Side-chain chemistry at a nanobody interface with a yippee-like protein

This site on Protein yippee-like, from seed plants (Spermatophyta), posed a mixed chemical problem. Two adjacent aspartates sat on a helix, surrounded by largely nonpolar residues from loops and strands. Covering a carboxylate strips away its water, so a binder has to supply polar partners while also fitting the greasy surface nearby. Every structure and binding outcome described here was computed, and none was measured.

Target sequence: MAGVIGPRLYSCCNCRNEVAVHDDVISKTFQGGNGRAFLFSHAMNVVVGLKEDRQLMTGLHTVADVYCSDCREVLGWKYERAYEETQKYKEGKFILEKSKIVKENW

Starting nanobody: QVQLVESGGGMVQPGGSLRLSCAASGFTFSSYSMSWVRRAPGKGPEWVSTILAGSDITNYADSVKGRFTISRDNAKNTLYLQMNSLKPEDTALYYCAAREAGSLRYHWGQGTQVTVSS

A model of the two together, with the target as the first chain:
Amino acid sequence: MAGVIGPRLYSCCNCRNEVAVHDDVISKTFQGGNGRAFLFSHAMNVVVGLKEDRQLMTGLHTVADVYCSDCREVLGWKYERAYEETQKYKEGKFILEKSKIVKENW
Amino acid sequence: QVQLVESGGGMVQPGGSLRLSCAASGFTFSSYSMSWVRRAPGKGPEWVSTILAGSDITNYADSVKGRFTISRDNAKNTLYLQMNSLKPEDTALYYCAAREAGSLRYHWGQGTQVTVSS
């Protein structure tokens, strides 16, 4: 059994670098600048940019843009800090925009 | 070394219930995402359900939503699958799988057979 199934993957839309595992999806109901976005517990093969504070609809957050490690395509952002108690579950988590990732091994 | 041992399978009539268990050892259980995957006779593997490590967030395949419940007991290093309202199409070998979050590698058990038939 084990050798015939690998994890369901998301890859960078531009260069197909593998950036996330479907089983790490926390929520599919987020919105980014380019439409729907998914919250992941982990990302791989990404570079996290500079931290900045942003006033989001859910309150003040410290975030950093997230880039594909190979081609530098902007994929989304990482939540570095959430100032509202109800939003703390986001800390350390990654938003990847649906338009920036493609399914692989599905 | 990672060991995963499934149990709780058996024969049951349509509409019945079973609870599968997966005993884990050889790794920090609470830091791994855990999944159930099944393989029906003559078919490829089908993902059933996942429970994440840190937040215990659960996800289910559409075919089992509302009927199956995944859970874990980190103190006992045990993963569970409660299967209710069982149907003949749920007949399969059910595998426990463990993945360290962010990893591409699964560790697998040997499976436990579930047979739903009159």

Numbering runs sequentially along each chain, without an antibody scheme, and residues belong to the nanobody unless marked as the target's. In the starting model, framework residues V37, P45, W47, Y95 and W108 lay against the target's N-terminal segment. CDR2 met target D23 and I26, while CDR3 reached both aspartates and the nonpolar residues around target P7. Each variant was built on the incumbent, the best design so far, and compared with it.

The first edit, Y106→R, replaced a CDR3 tyrosine that rested on target G6 and P7 and hydrogen-bonded to target D23. Predicted binding was reduced. The variant could not be placed reliably on the target, so its contacts were unknown. Arginine can pair with aspartate, but its charge apparently did not make up for a ring that could lie against proline while presenting a hydroxyl.

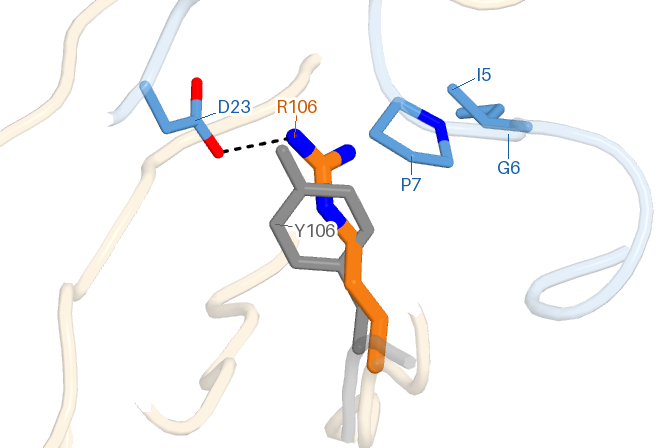
Y106→R beside target I5, G6, P7 and D23, with the old side chain gray, the new one orange and target residues blue. In every panel, a dashed line is a polar contact in that particular model; the discussion ignores those that don't recur across predictions.

In CDR2, I57→Y changed an isoleucine that packed against target I26. This improved predicted binding, and the variant became the incumbent. Y57 kept the same partner, while L52 gained contact with target D24 and R99 with target P7. The broader ring may have covered target I26 better and settled the neighboring loops.

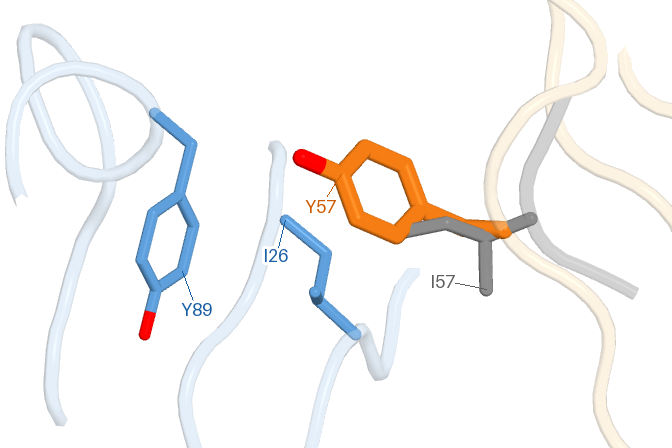
I57→Y with target I26 and Y89.

S35→N + R99→M + Y106→D altered three residues facing the acidic pair. S35 in CDR1 grazed target D23, R99 in CDR3 formed salt bridges with both aspartates and touched target P7 and V21, and Y106 met target G6, P7 and D23. Predicted binding was greatly reduced, and no dependable complex emerged. Removing a positive charge and adding a negative one near two carboxylates was probably unfavorable, although the edits were not separated.

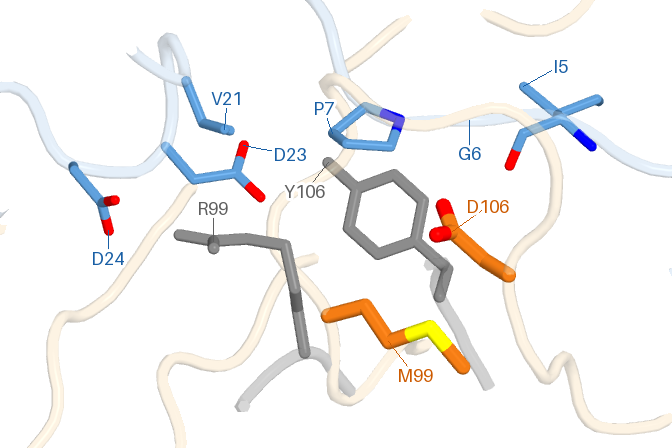
R99→M and Y106→D, laid onto the earlier pose, near target P7, V21, D23 and D24.

S35→G removed the small side chain that brushed target D23. The result was reduced predicted binding. Glycine made no lasting target contact, and packing shifted elsewhere: P45, W47 and L104 picked up target V4, I5 and P7 respectively, while R99 lost target P7 and Y106 lost target G6. Serine may have helped support CDR3 despite contributing little directly.

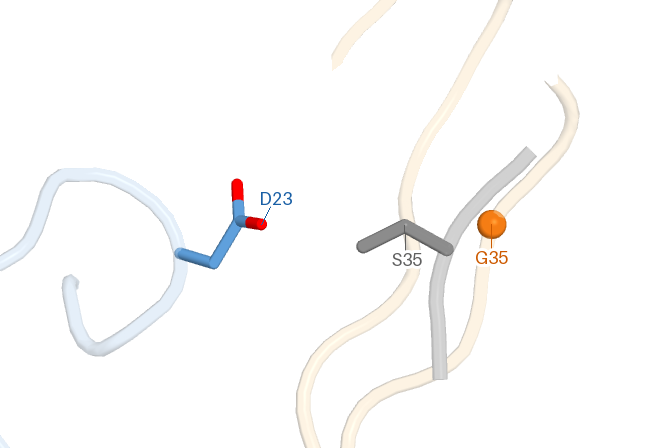
S35→G next to target D23.

Y57→I + R105→Q + Y106→T exchanged the ring on target I26, a CDR3 arginine that skimmed target P7, and the tyrosine spanning target G6, P7 and D23. Predicted binding was sharply reduced, with the binding mode left uncertain. Threonine retains a hydroxyl but is probably too short to put it where tyrosine did. Undoing the favorable edit at 57 likely added to the loss.

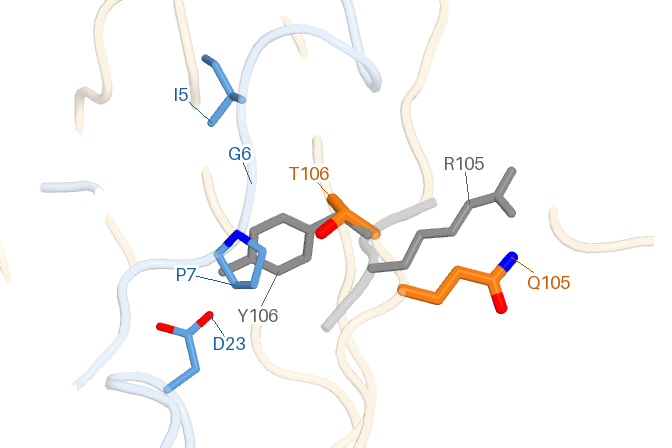
Y106→T and R105→Q with target I5, G6, P7 and D23.

Next came T50→K + N59→Q + A101→L. In CDR2, T50 lay against target D23 and N59 just reached target V25, while A101 in CDR3 touched target H42. A large reduction in predicted binding followed, without a trustworthy pose. All three side chains grew, so crowding could have outweighed any attraction between lysine and the aspartates.

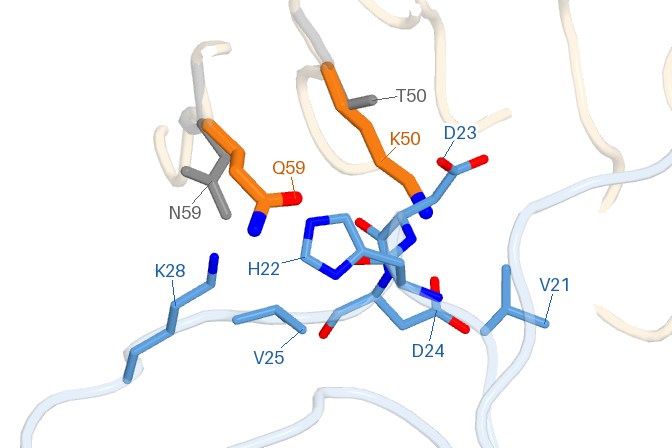
T50→K and N59→Q, superimposed on the earlier pose, near target H22, D23, D24 and V25.

L52→K + Y57→I + L104→V changed the residues covering target D24, I26 and M44, respectively. Predicted binding was strongly reduced. K52 packed against target D23 and hydrogen-bonded to the backbone of target D23 and V25, V104 touched target P7 and M44, and the G102 backbone bonded to target D24. However, I57 had no consistent partner, and W47, T50 and R99 lost their packing on target R8, D23 and P7. The new hydrogen bonds apparently could not repay the packing lost across the interface.

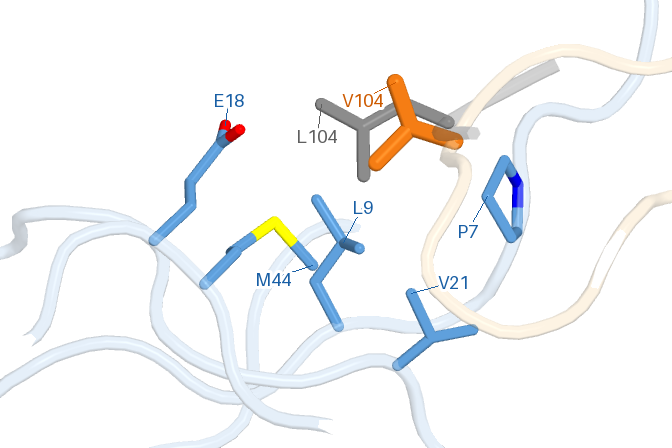
L104→V among target P7, L9, V21 and M44.

In S33→T + Y57→I + R105→E, the outgoing CDR1 serine lightly touched target D24, Y57 covered target I26, and R105 was at the edge of target P7. Here predicted binding was much reduced, and the model gave no reliable arrangement. The charge reversal may have been unwelcome near an acidic site, compounding the loss of the ring at 57.

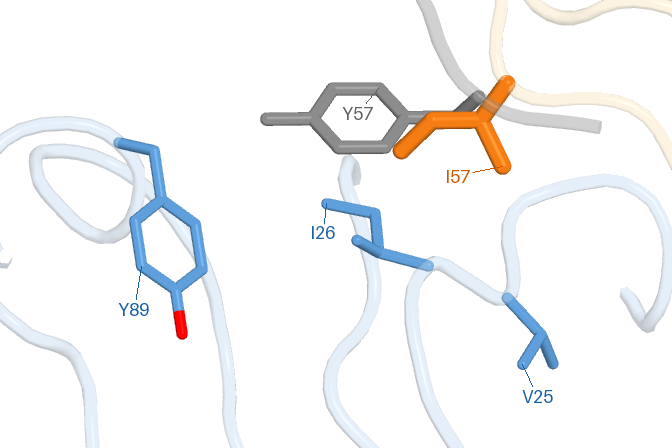
Y57→I with target V25, I26 and Y89.

Y106→L put a purely nonpolar side chain in place of the tyrosine that packed on target G6 and P7 and bonded to target D23. This single edit greatly reduced predicted binding. No convincing pose remained. Hydrophobicity alone therefore seemed insufficient here, since leucine offers neither a flat ring nor a side-chain hydrogen bond donor.

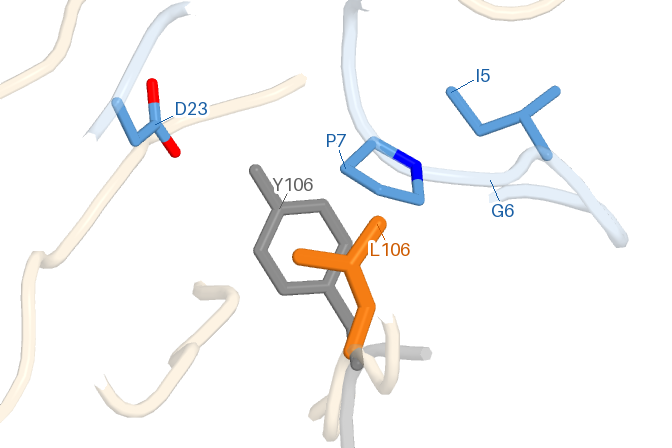
Y106→L beside target I5, G6, P7 and D23.

S33→N + A101→P + G102→P involved the serine grazing target D24, the alanine on target H42, and a CDR3 glycine with no regular partner. Predicted binding was improved, and all three edits joined Y57 in the new incumbent. N33 hydrogen-bonded to target D24 and the backbone of target D23, P101 packed on target D24 and H42, and P102 brushed that histidine. W47 gained target I5 and L104 gained target P7, while R99 gave up target P7 and its salt bridge to target D23. The amide's longer reach and a stiffer CDR3 were both plausible causes, but their shares could not be assigned.

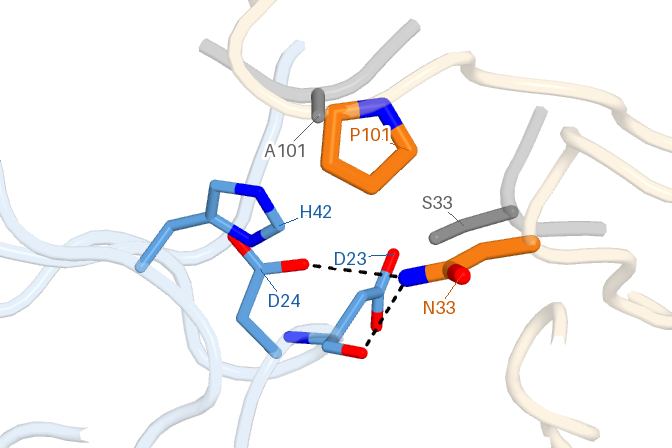
A101→P and S33→N with target D23, D24 and H42.

L52→V + P101→S + L104→F reshaped three packing residues: L52 on target D24, P101 on target D24 and H42, and L104 on target P7 and M44. The combination left predicted binding greatly reduced and the complex poorly defined. Valine and serine may have covered target D24 less well, and phenylalanine may have been too bulky for the leucine's place.

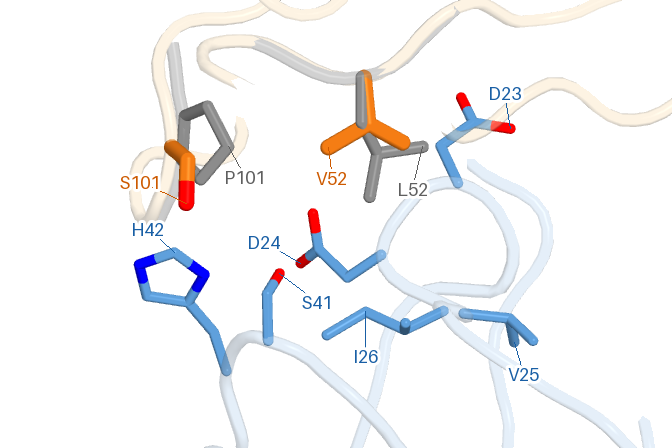
L52→V and P101→S, laid onto the earlier pose, near target D23, D24 and H42.

R99→N replaced the arginine that lay against target V21 and formed a salt bridge with target D24. Predicted binding was severely reduced, and no contacts could be read with confidence. Asparagine is shorter and neutral, so it probably supplied neither the reach nor the charge. This agreed with the earlier variant containing M99, which had length but no charge.

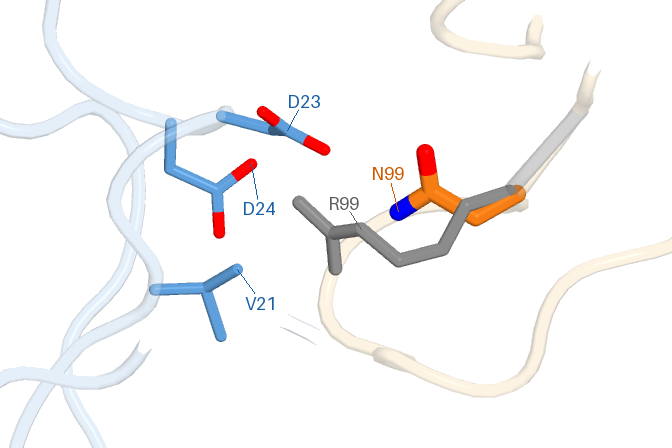
R99→N, overlaid on the earlier pose, with target V21, D23 and D24.

N59→L changed a CDR2 residue that, in this incumbent, made only glancing contact with target H22. The reduction in predicted binding was large, and the nanobody had no dependable placement. So faint a contact did not explain the result. An indirect role in shaping CDR2 was possible.

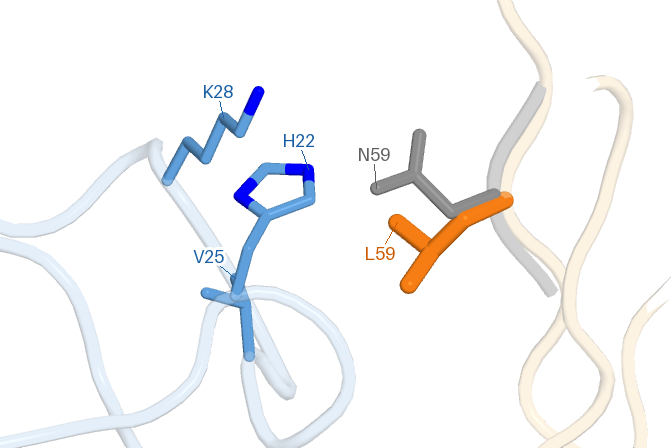
N59→L, placed on the earlier pose, near target H22, V25 and K28.

N33→I + Y57→I + P101→A swapped the amide bonded to target D23 and D24, the ring on target I26, and the proline against target D24 and H42. Predicted binding was heavily reduced. I33 packed on target D23 without the hydrogen bonds, I57 still met target I26, and A101 kept only target H42. R99 regained its salt bridge to target D23, which evidently did not compensate. Placing a hydrocarbon against the acidic pair was one likely cost, alongside the two reversions.

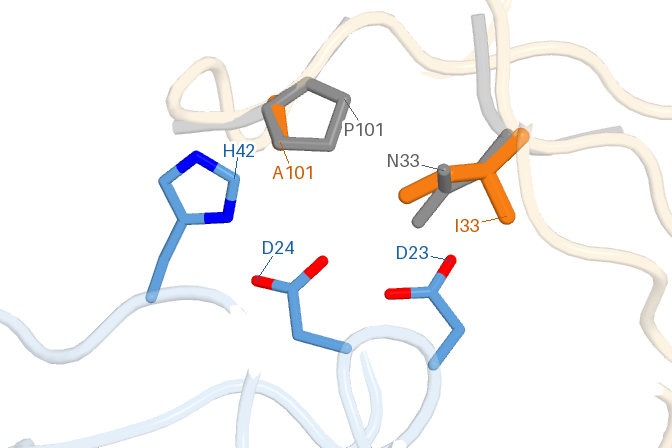
N33→I and P101→A beside target D23, D24 and H42.

With Y106→N, an amide took over from the tyrosine that rested on target P7 and bonded to target D23. Predicted binding was again greatly reduced, with no credible pose. Asparagine can donate hydrogen bonds, so polarity without the ring's length and surface appeared inadequate too.

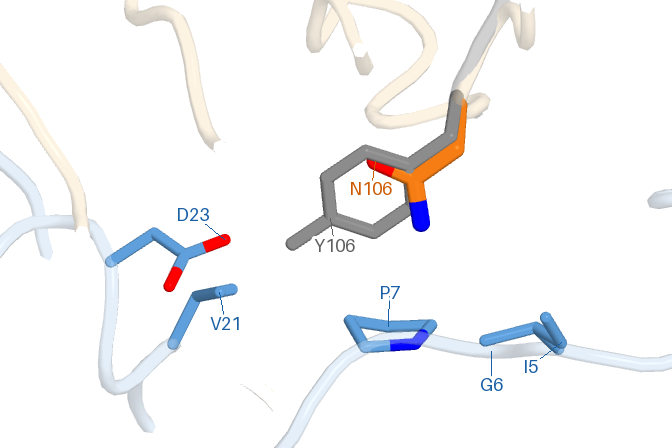
Y106→N, laid onto the earlier pose, near target G6, P7, V21 and D23.

P101→K put a positive charge where proline had lain against target D24 and H42. This sharply reduced predicted binding, and the lysine's contacts could not be established. A long, flexible side chain may have cost the loop its shape and close fit, outweighing any attraction to target D24.

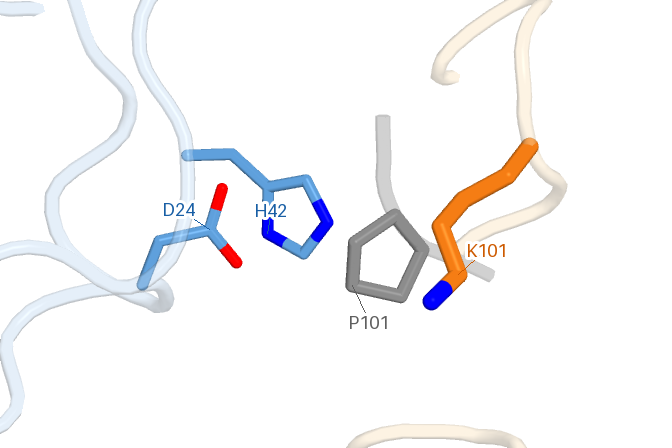
P101→K, overlaid on the earlier pose, with target D24 and H42.

G54→Y + Y57→I + Y106→T added a ring at a CDR2 glycine lacking any stable target contact, and removed the rings on target I26 and on target P7 and D23. Predicted binding was reduced by a wide margin, leaving the geometry unresolved. Losing two useful tyrosines was probably explanation enough, so the effect of Y54 remained unknown.

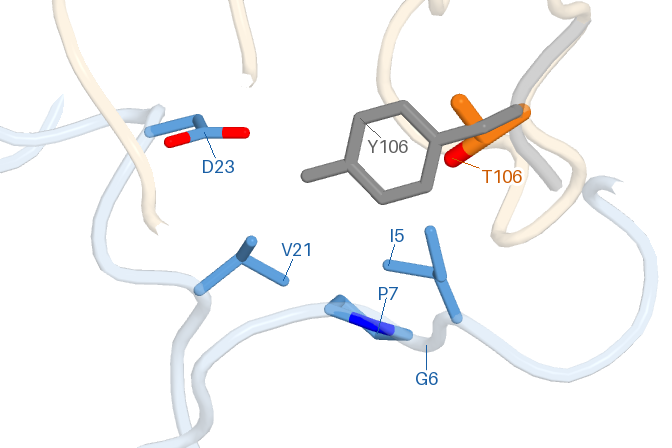
Y106→T, laid onto the earlier pose, near target G6, P7, V21 and D23.

The best design overall carried S33→N + I57→Y + A101→P + G102→P. Its predicted binding was greatly improved over the start, although its interface was modelled with only moderate confidence.

Best nanobody: QVQLVESGGGMVQPGGSLRLSCAASGFTFSSYNMSWVRRAPGKGPEWVSTILAGSDYTNYADSVKGRFTISRDNAKNTLYLQMNSLKPEDTALYYCAAREPPSLRYHWGQGTQVTVSS

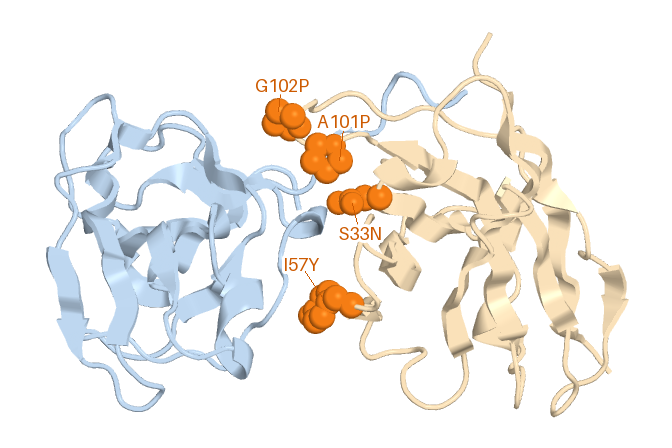
The final complex, with the target pale blue, the nanobody pale orange and side chains that differ from the start as orange spheres.

The predictions favored well-placed polar partners for target D23 and D24, set within close packing. The clearest preferences were a long, positive arginine at 99 and a tyrosine at 106, whose ring met target P7 while it bonded to target D23. Tyrosine also outperformed isoleucine at 57, against target I26. A hydrogen-bonding asparagine at 33 and prolines at 101 and 102 were favored as a group. T50, L52, L104 and the largely nonpolar framework patch on the target's N-terminus completed the interface, though none was tested alone. The predictions argued against replacing R99 or Y106, against assuming that any added positive charge suits an acidic site, and against treating lightly contacting residues such as S35 and N59 as free to change.